Student: The target is the HipA-like C-terminal domain-containing protein from Sphingobium indicum.

Target sequence: MPQEDFCQALGVPSAQKYQSHGGPGAVTILKLLGSSDNPLEDQAAFLKSQIIFWLIGATDGHAKNFSIFLRPGGRFGMTPFYDVLSAQPAFDARQIPNNKYQLAMSVGNSRKYQILNLSGRHFVETAKEAGLGPTLIDKVLRDVIQMAAKAPEQALFMIPDRLATAPHTSIMNAMEVRLRSLELGLAEI

Starting minibinder: MDEDEKELRKLLEEFAEALKNKDPKYREIFKKILEIVERRNDLLPILYADLLAIAIWVDESDNN

Backbone model:
Amino acid sequence: MPQEDFCQALGVPSAQKYQSHGGPGAVTILKLLGSSDNPLEDQAAFLKSQIIFWLIGATDGHAKNFSIFLRPGGRFGMTPFYDVLSAQPAFDARQIPNNKYQLAMSVGNSRKYQILNLSGRHFVETAKEAGLGPTLIDKVLRDVIQMAAKAPEQALFMIPDRLATAPHTSIMNAMEVRLRSLELGLAEI
Amino acid sequence: MDEDEKELRKLLEEFAEALKNKDPKYREIFKKILEIVERRNDLLPILYADLLAIAIWVDESDNN
Repeated sequence: MPQEDFCQALGVPSAQKYQSHGGPGAVTILKLLGSSDNPLEDQAAFLKSQIIFWLIGATDGHAKNFSIFLRPGGRFGMTPFYDVLSAQPAFDARQIPNNKYQLAMSVGNSRKYQILNLSGRHFVETAKEAGLGPTLIDKVLRDVIQMAAKAPEQALFMIPDRLATAPHTSIMNAMEVRLRSLELGLAEI
Repeated sequence: MDEDEKELRKLLEEFAEALKNKDPKYREIFKKILEIVERRNDLLPILYADLLAIAIWVDESDNN
């Protein structure tokens, strides 16, 4: 099945894959997905991906990291995302200044990029601006909160004990703090 | 990016796809992932970040 990333789908050159350089932002992509074969599923999946990137400190989640399946008649559906890399260990090691520790796509009415300045409210605001309904937004936030609370233990369980040591603490500690902020977003729906 | 990191990222993508499709080959893929990380412990943060994302993303019973 043929695929193209969101830059290709929106006719944006790959040199402009970052929103800060003219590439597609989260609201634009969420609105595009409203026309997919499974709009509620695809919009939920994309919103979830942006929250996950924030939770774990993934800074390179631009439009080229997501793809759509192309179908006859101009129809399309979103593929699973891949190639996730957290910058949190590098940030904790002071290799990234606070003002450079940013998501690839801004969120919130005020278009915030900086991971340290985001909260659950900003993702709710972006979802509302894109036209997502409150039932869908509530489901996405609750699903992420529930699964992300369990995810550190699940990931550690898959790693042999001889490897399951401090290198992951950076991401886990950051995610714990951000999950509390995500929970506050439920009140903004 | 060195060759071990490239291979790890490729395997993690295949692992996530196999998990979503309930394809049992994900077990063999994960063995290969561990072989890399055991000799390249500096790549453990990449494995952990992807396992976190997969655990949140792929466990969506209502998407299938």

Tutor: All structures and binding outcomes here are computed predictions, not measurements.

Student: The first trial is Asp50Asn in the binder, where the aspartate rests against target Val84. What happens?

Tutor: Predicted affinity increases, making this the baseline. Asn50 keeps the contact and hydrogen-bonds to Val84's backbone, probably because an amide can donate a hydrogen bond where a carboxylate cannot.

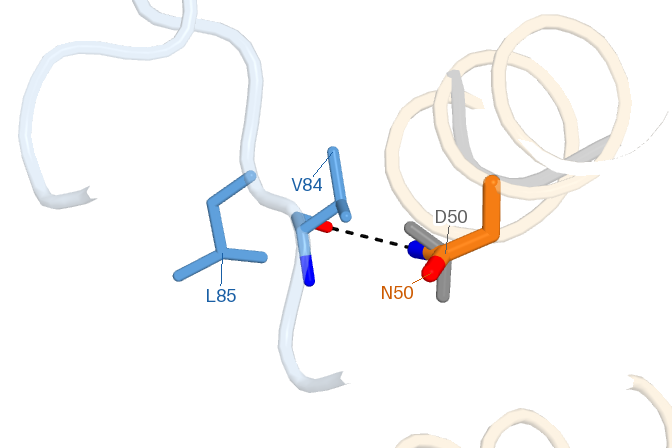
Asp50Asn beside target Val84 and Leu85, with the old side chain gray, the new one orange and target residues blue. Throughout, dashed lines are the polar contacts of just the one model drawn; some don't hold up in repeat predictions, and the text doesn't count them.

Student: Binder Glu38 forms a salt bridge with target Arg162 and touches Leu163. What about Glu38Gln?

Tutor: Predicted affinity holds steady, and Glu38 stays. Glutamine only grazes both residues, so the salt bridge seems to contribute little.

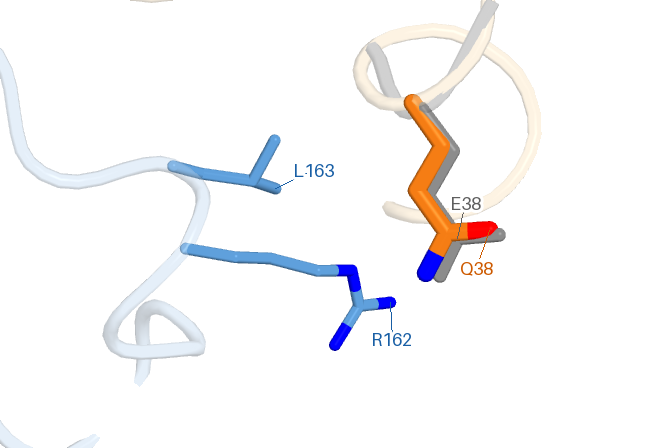
Glu38Gln with target Arg162 and Leu163.

Student: Leu44Lys and Asp59Ile come together. The leucine touches target Leu163, and the loop aspartate touches target Met147.

Tutor: The pair is disfavored by the calculation and dropped. Lys44 scarcely reaches Leu163, Ile59 adds target Gln154, and binder Tyr48 trades Ala155 and Leu156 for other neighbors. That shift may matter, but neither replacement can be singled out.

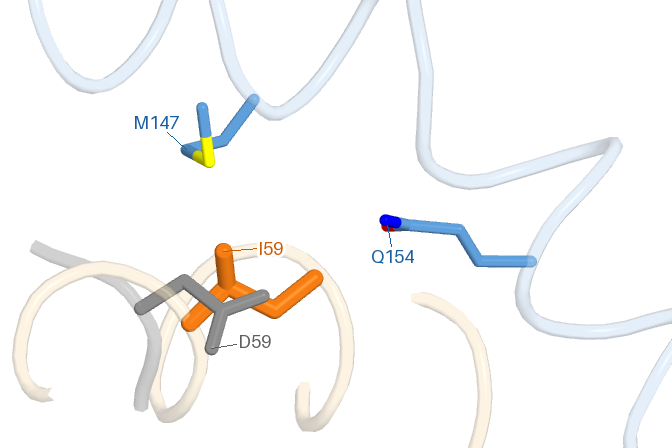
Asp59Ile with target Met147 and Gln154.

Student: And Glu13Arg with Tyr48Trp? Glu13 lies against target Tyr82, near the like-charged Asp83, while Tyr48 meets target Ala155, Leu156 and His168.

Tutor: The score is about level, so neither is kept. Arg13 retains Tyr82 without the repulsion, and Trp48 adds target Ile159 and Pro167. These apparent gains may be small, or offset as binder Leu52 loses Ala155.

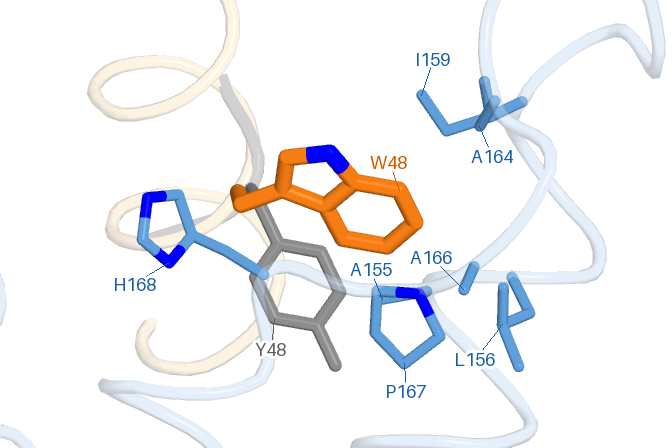
Tyr48Trp with target Ala155, Leu156, Ile159, Pro167 and His168.

Student: What does Ala55Phe do, in the binder's third helix? The alanine contacts only target Ala151.

Tutor: It is expected to help, and joins the baseline. The ring extends along the target helix from Ala151 to Gln154, Ala155 and Met158, likely burying surface that a methyl group leaves uncovered.

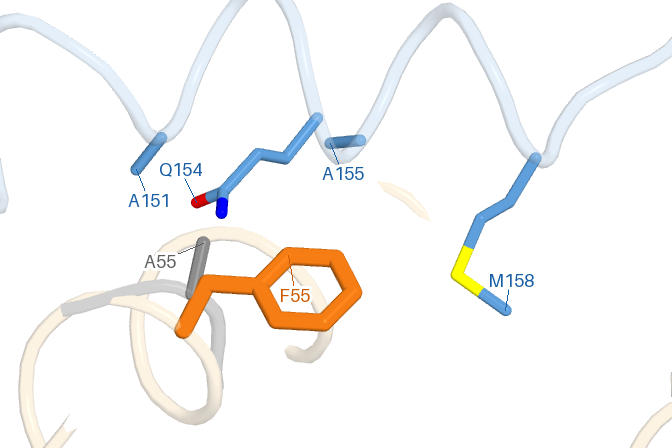
Ala55Phe with target Ala151, Gln154, Ala155 and Met158.

Student: Next are Glu17Tyr and Phe55Ser. Glu17 brushes target Pro80, and Phe55 covers that helical patch.

Tutor: This design is inferior by the score, so the baseline stands. Tyr17 settles against target Phe69 and Pro80, but Ser55 reaches only Ala151. Losing the ring is the likely cost, although the replacements are not separated.

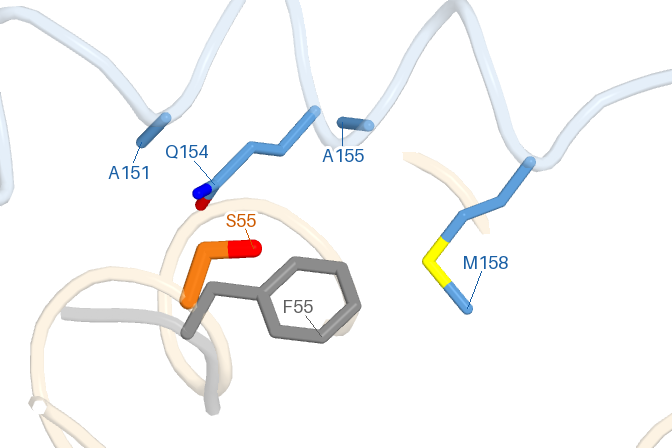
Phe55Ser with target Ala151, Gln154, Ala155 and Met158.

Student: How does Leu44Ala fare, given the leucine's contact with target Leu163?

Tutor: Predicted affinity is essentially unchanged, and leucine remains. Alanine makes only glancing contact with target Leu163 and His168, suggesting that bulk here is dispensable.

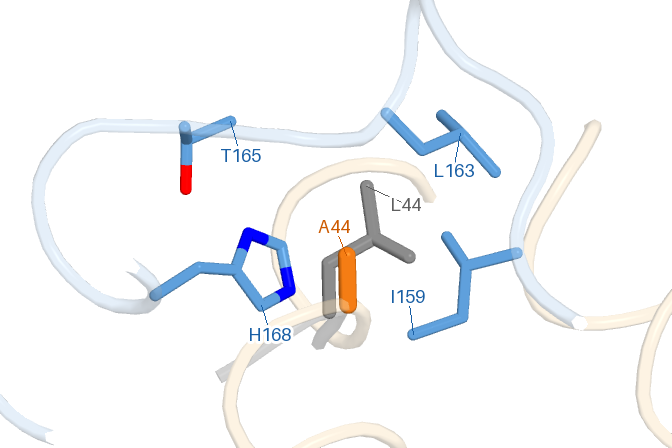
Leu44Ala with target Ile159, Leu163, Thr165 and His168.

Student: And Phe55Trp, where phenylalanine spans target Ala151, Gln154, Ala155 and Met158?

Tutor: Predicted affinity decreases, so Phe55 stays. Tryptophan gains target Met147 but gives up Ala155 and Met158, and binder Trp57 loses a hydrogen bond. The larger ring apparently fits this patch less well.

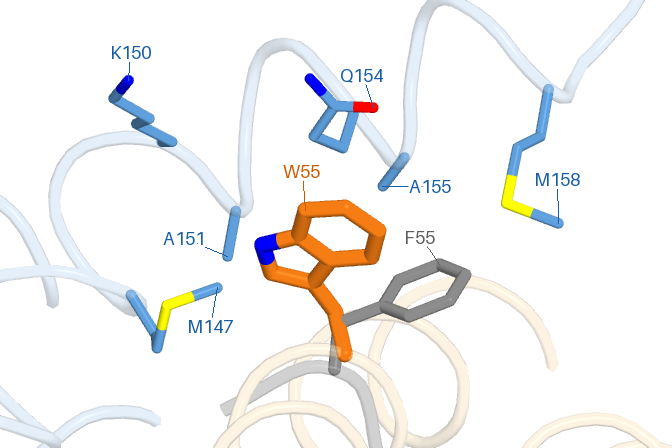
Phe55Trp with target Met147, Ala151, Gln154, Ala155 and Met158.

Student: Now Tyr48Phe with Trp57Phe. Tyr48 touches target Ala155, Leu156, His168 and Ile171. Trp57 hydrogen-bonds to target Ala45's backbone and also contacts Lys48, Ile52, Pro80 and Phe81.

Tutor: The calculation favors the pair, and both enter the baseline. Phe48 adds target Ile159 and Met172, while Phe57 loses the hydrogen bond and Pro80. Removing tyrosine's hydroxyl may suit this largely hydrophobic pocket, but the credit cannot be divided.

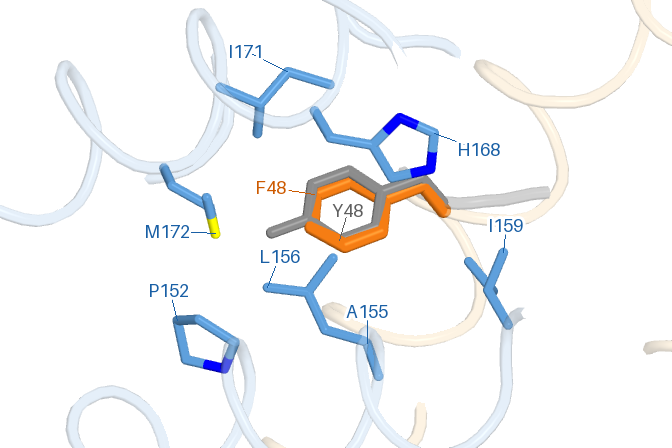
Tyr48Phe with target Ala155, Leu156, Ile159, His168, Ile171 and Met172.

Student: Binder Glu60, in a loop, skims target Met147. What follows from Glu60Asp?

Tutor: The calculation is indifferent, and Glu60 stays. The shorter aspartate has no lasting target contact, but there seems little to lose.

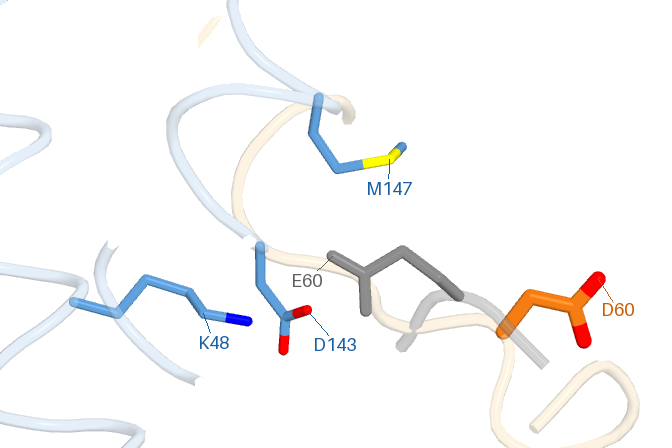
Glu60Asp with target Lys48, Asp143 and Met147.

Student: What about Leu44Ser, again replacing the leucine against target Leu163?

Tutor: Predicted affinity hardly moves, so it is not adopted. Ser44 hydrogen-bonds to target His168 and the backbone of Leu163. Those bonds may merely replace ones to water.

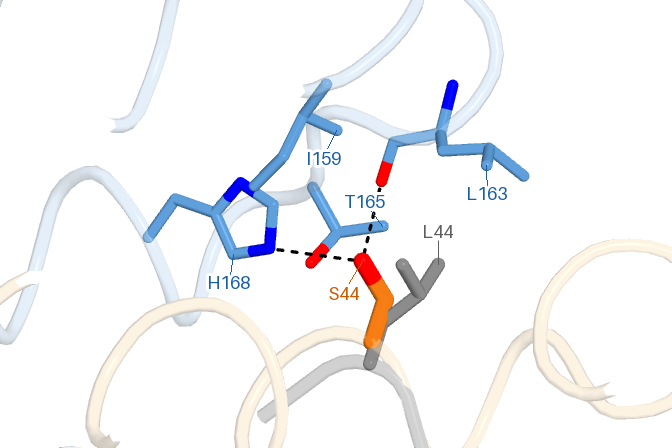
Leu44Ser with target Ile159, Leu163, Thr165 and His168.

Student: Lys20, in the binder's first helix, has no persistent target partner. Does Lys20Arg change anything?

Tutor: Not appreciably by the score, and lysine remains. Arginine reaches target Pro80, a contact that is probably too peripheral to matter.

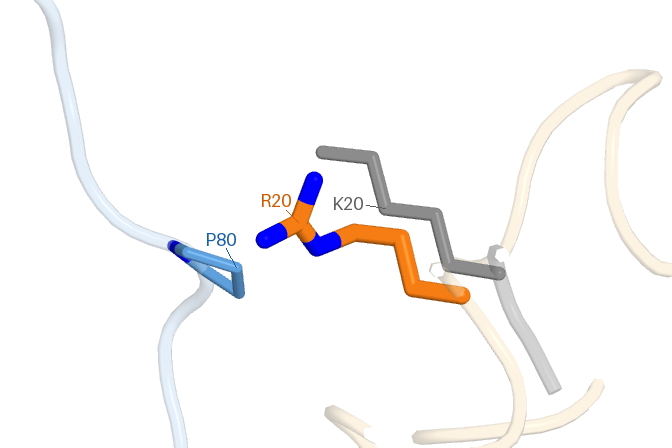
Lys20Arg with target Pro80.

Student: And Phe30Ile, in the binder's second helix, where the ring leans on target Met158?

Tutor: It is expected neither to help nor to hurt, so Phe30 stays. Isoleucine still meets Met158, although binder Phe15 and Leu51 lose touch with it. A nonaromatic hydrophobic side chain seems sufficient here.

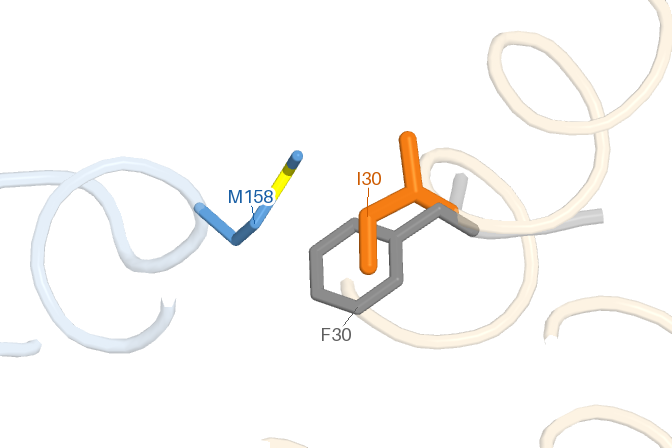
Phe30Ile with target Met158.

Student: Binder Phe15 also lies against target Met158. How does Phe15Ser do?

Tutor: It is expected to hurt, and is discarded. Serine makes no stable target contact, and binder Phe48 loses target Ile159. Since the previous trial tolerates losing Phe15's contact with Met158, the ring may also support the binder's own helical packing.

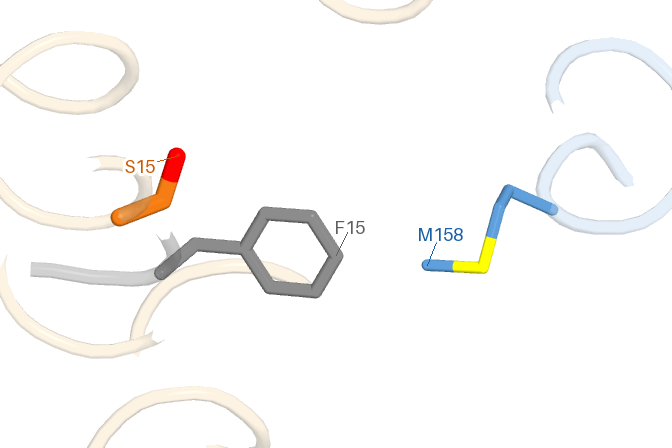
Phe15Ser with target Met158.

Student: Phe57Met replaces a ring sitting among target Ala45, Lys48, Ile52 and Phe81. What is the result?

Tutor: The two are comparable by the score, and Phe57 remains. Methionine keeps those neighbors and adds target Ser49, suggesting that hydrophobic bulk matters more here than aromaticity.

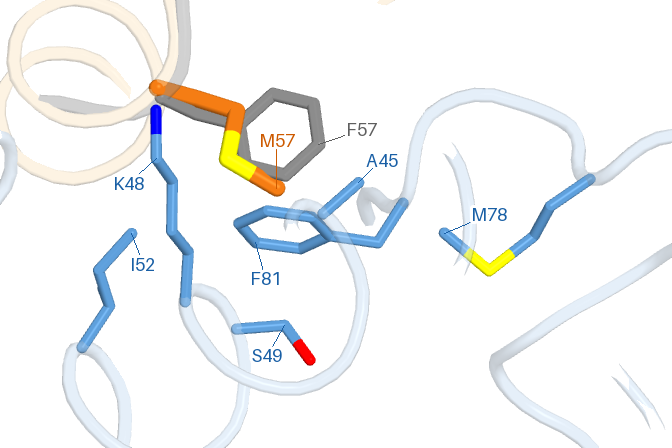
Phe57Met with target Ala45, Lys48, Ser49, Ile52 and Phe81.

Student: And Glu13Ser, where the glutamate rests on target Tyr82?

Tutor: Predicted affinity is much the same, leaving the baseline intact. Serine loses Tyr82, so that contact appears to carry little weight.

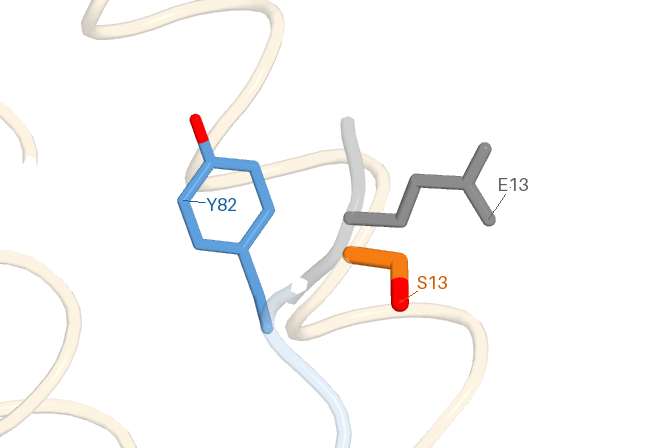
Glu13Ser with target Tyr82.

Student: Binder Arg9 lies against target Asp83 and forms a salt bridge with it. What does Arg9Lys do?

Tutor: The calculation has no clear preference, so Arg9 stays. Lysine preserves the salt bridge, and either positive side chain seems to serve.

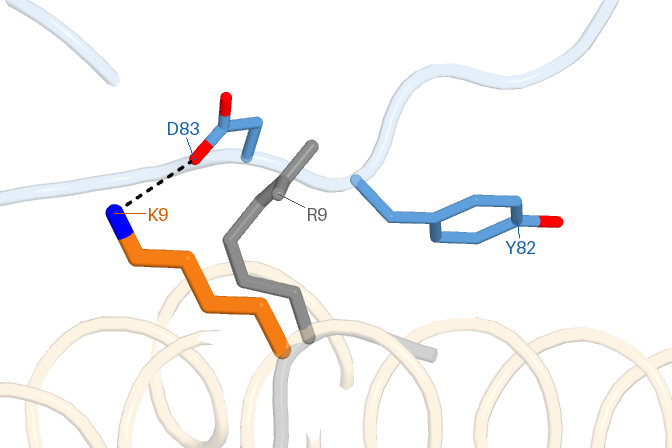
Arg9Lys with target Tyr82 and Asp83.

Student: Which design is best overall?

Tutor: The one carrying Asp50Asn, Ala55Phe, Tyr48Phe and Trp57Phe. It is far superior to the start by the score, and its interface is predicted with confidence.

Final sequence: MDEDEKELRKLLEEFAEALKNKDPKYREIFKKILEIVERRNDLLPILFANLLAIFIFVDESDNN

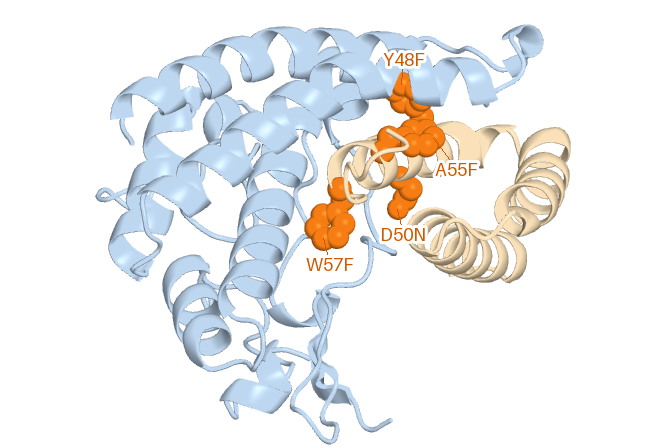
The final complex, with the target pale blue, the binder pale orange and side chains that differ from the start as orange spheres.

Student: So what does this target want from a binder?

Tutor: The predictions favor a largely hydrophobic face on the binder's third helix. Phenylalanine at 55 covers target Ala151 through Met158, phenylalanine at 48 sits among target Leu156, Ile159, Ile171 and Met172, and phenylalanine or methionine suits 57, beside target Ile52 and Phe81. Binder Leu51, Leu52 and Ile56 complete that face, though they are never varied. Asparagine is preferred over aspartate at 50, where it bonds to target Val84's backbone. Around target Met158, the predictions support keeping binder Phe15 and a hydrophobic residue at 30.

Binder positions 9, 13, 20, 38, 44 and 60 tolerate the single replacements tried, with no predicted gain from extra contacts there. The calculation disfavors serine at 15, either tryptophan or a small side chain at 55, and Lys44 combined with Ile59.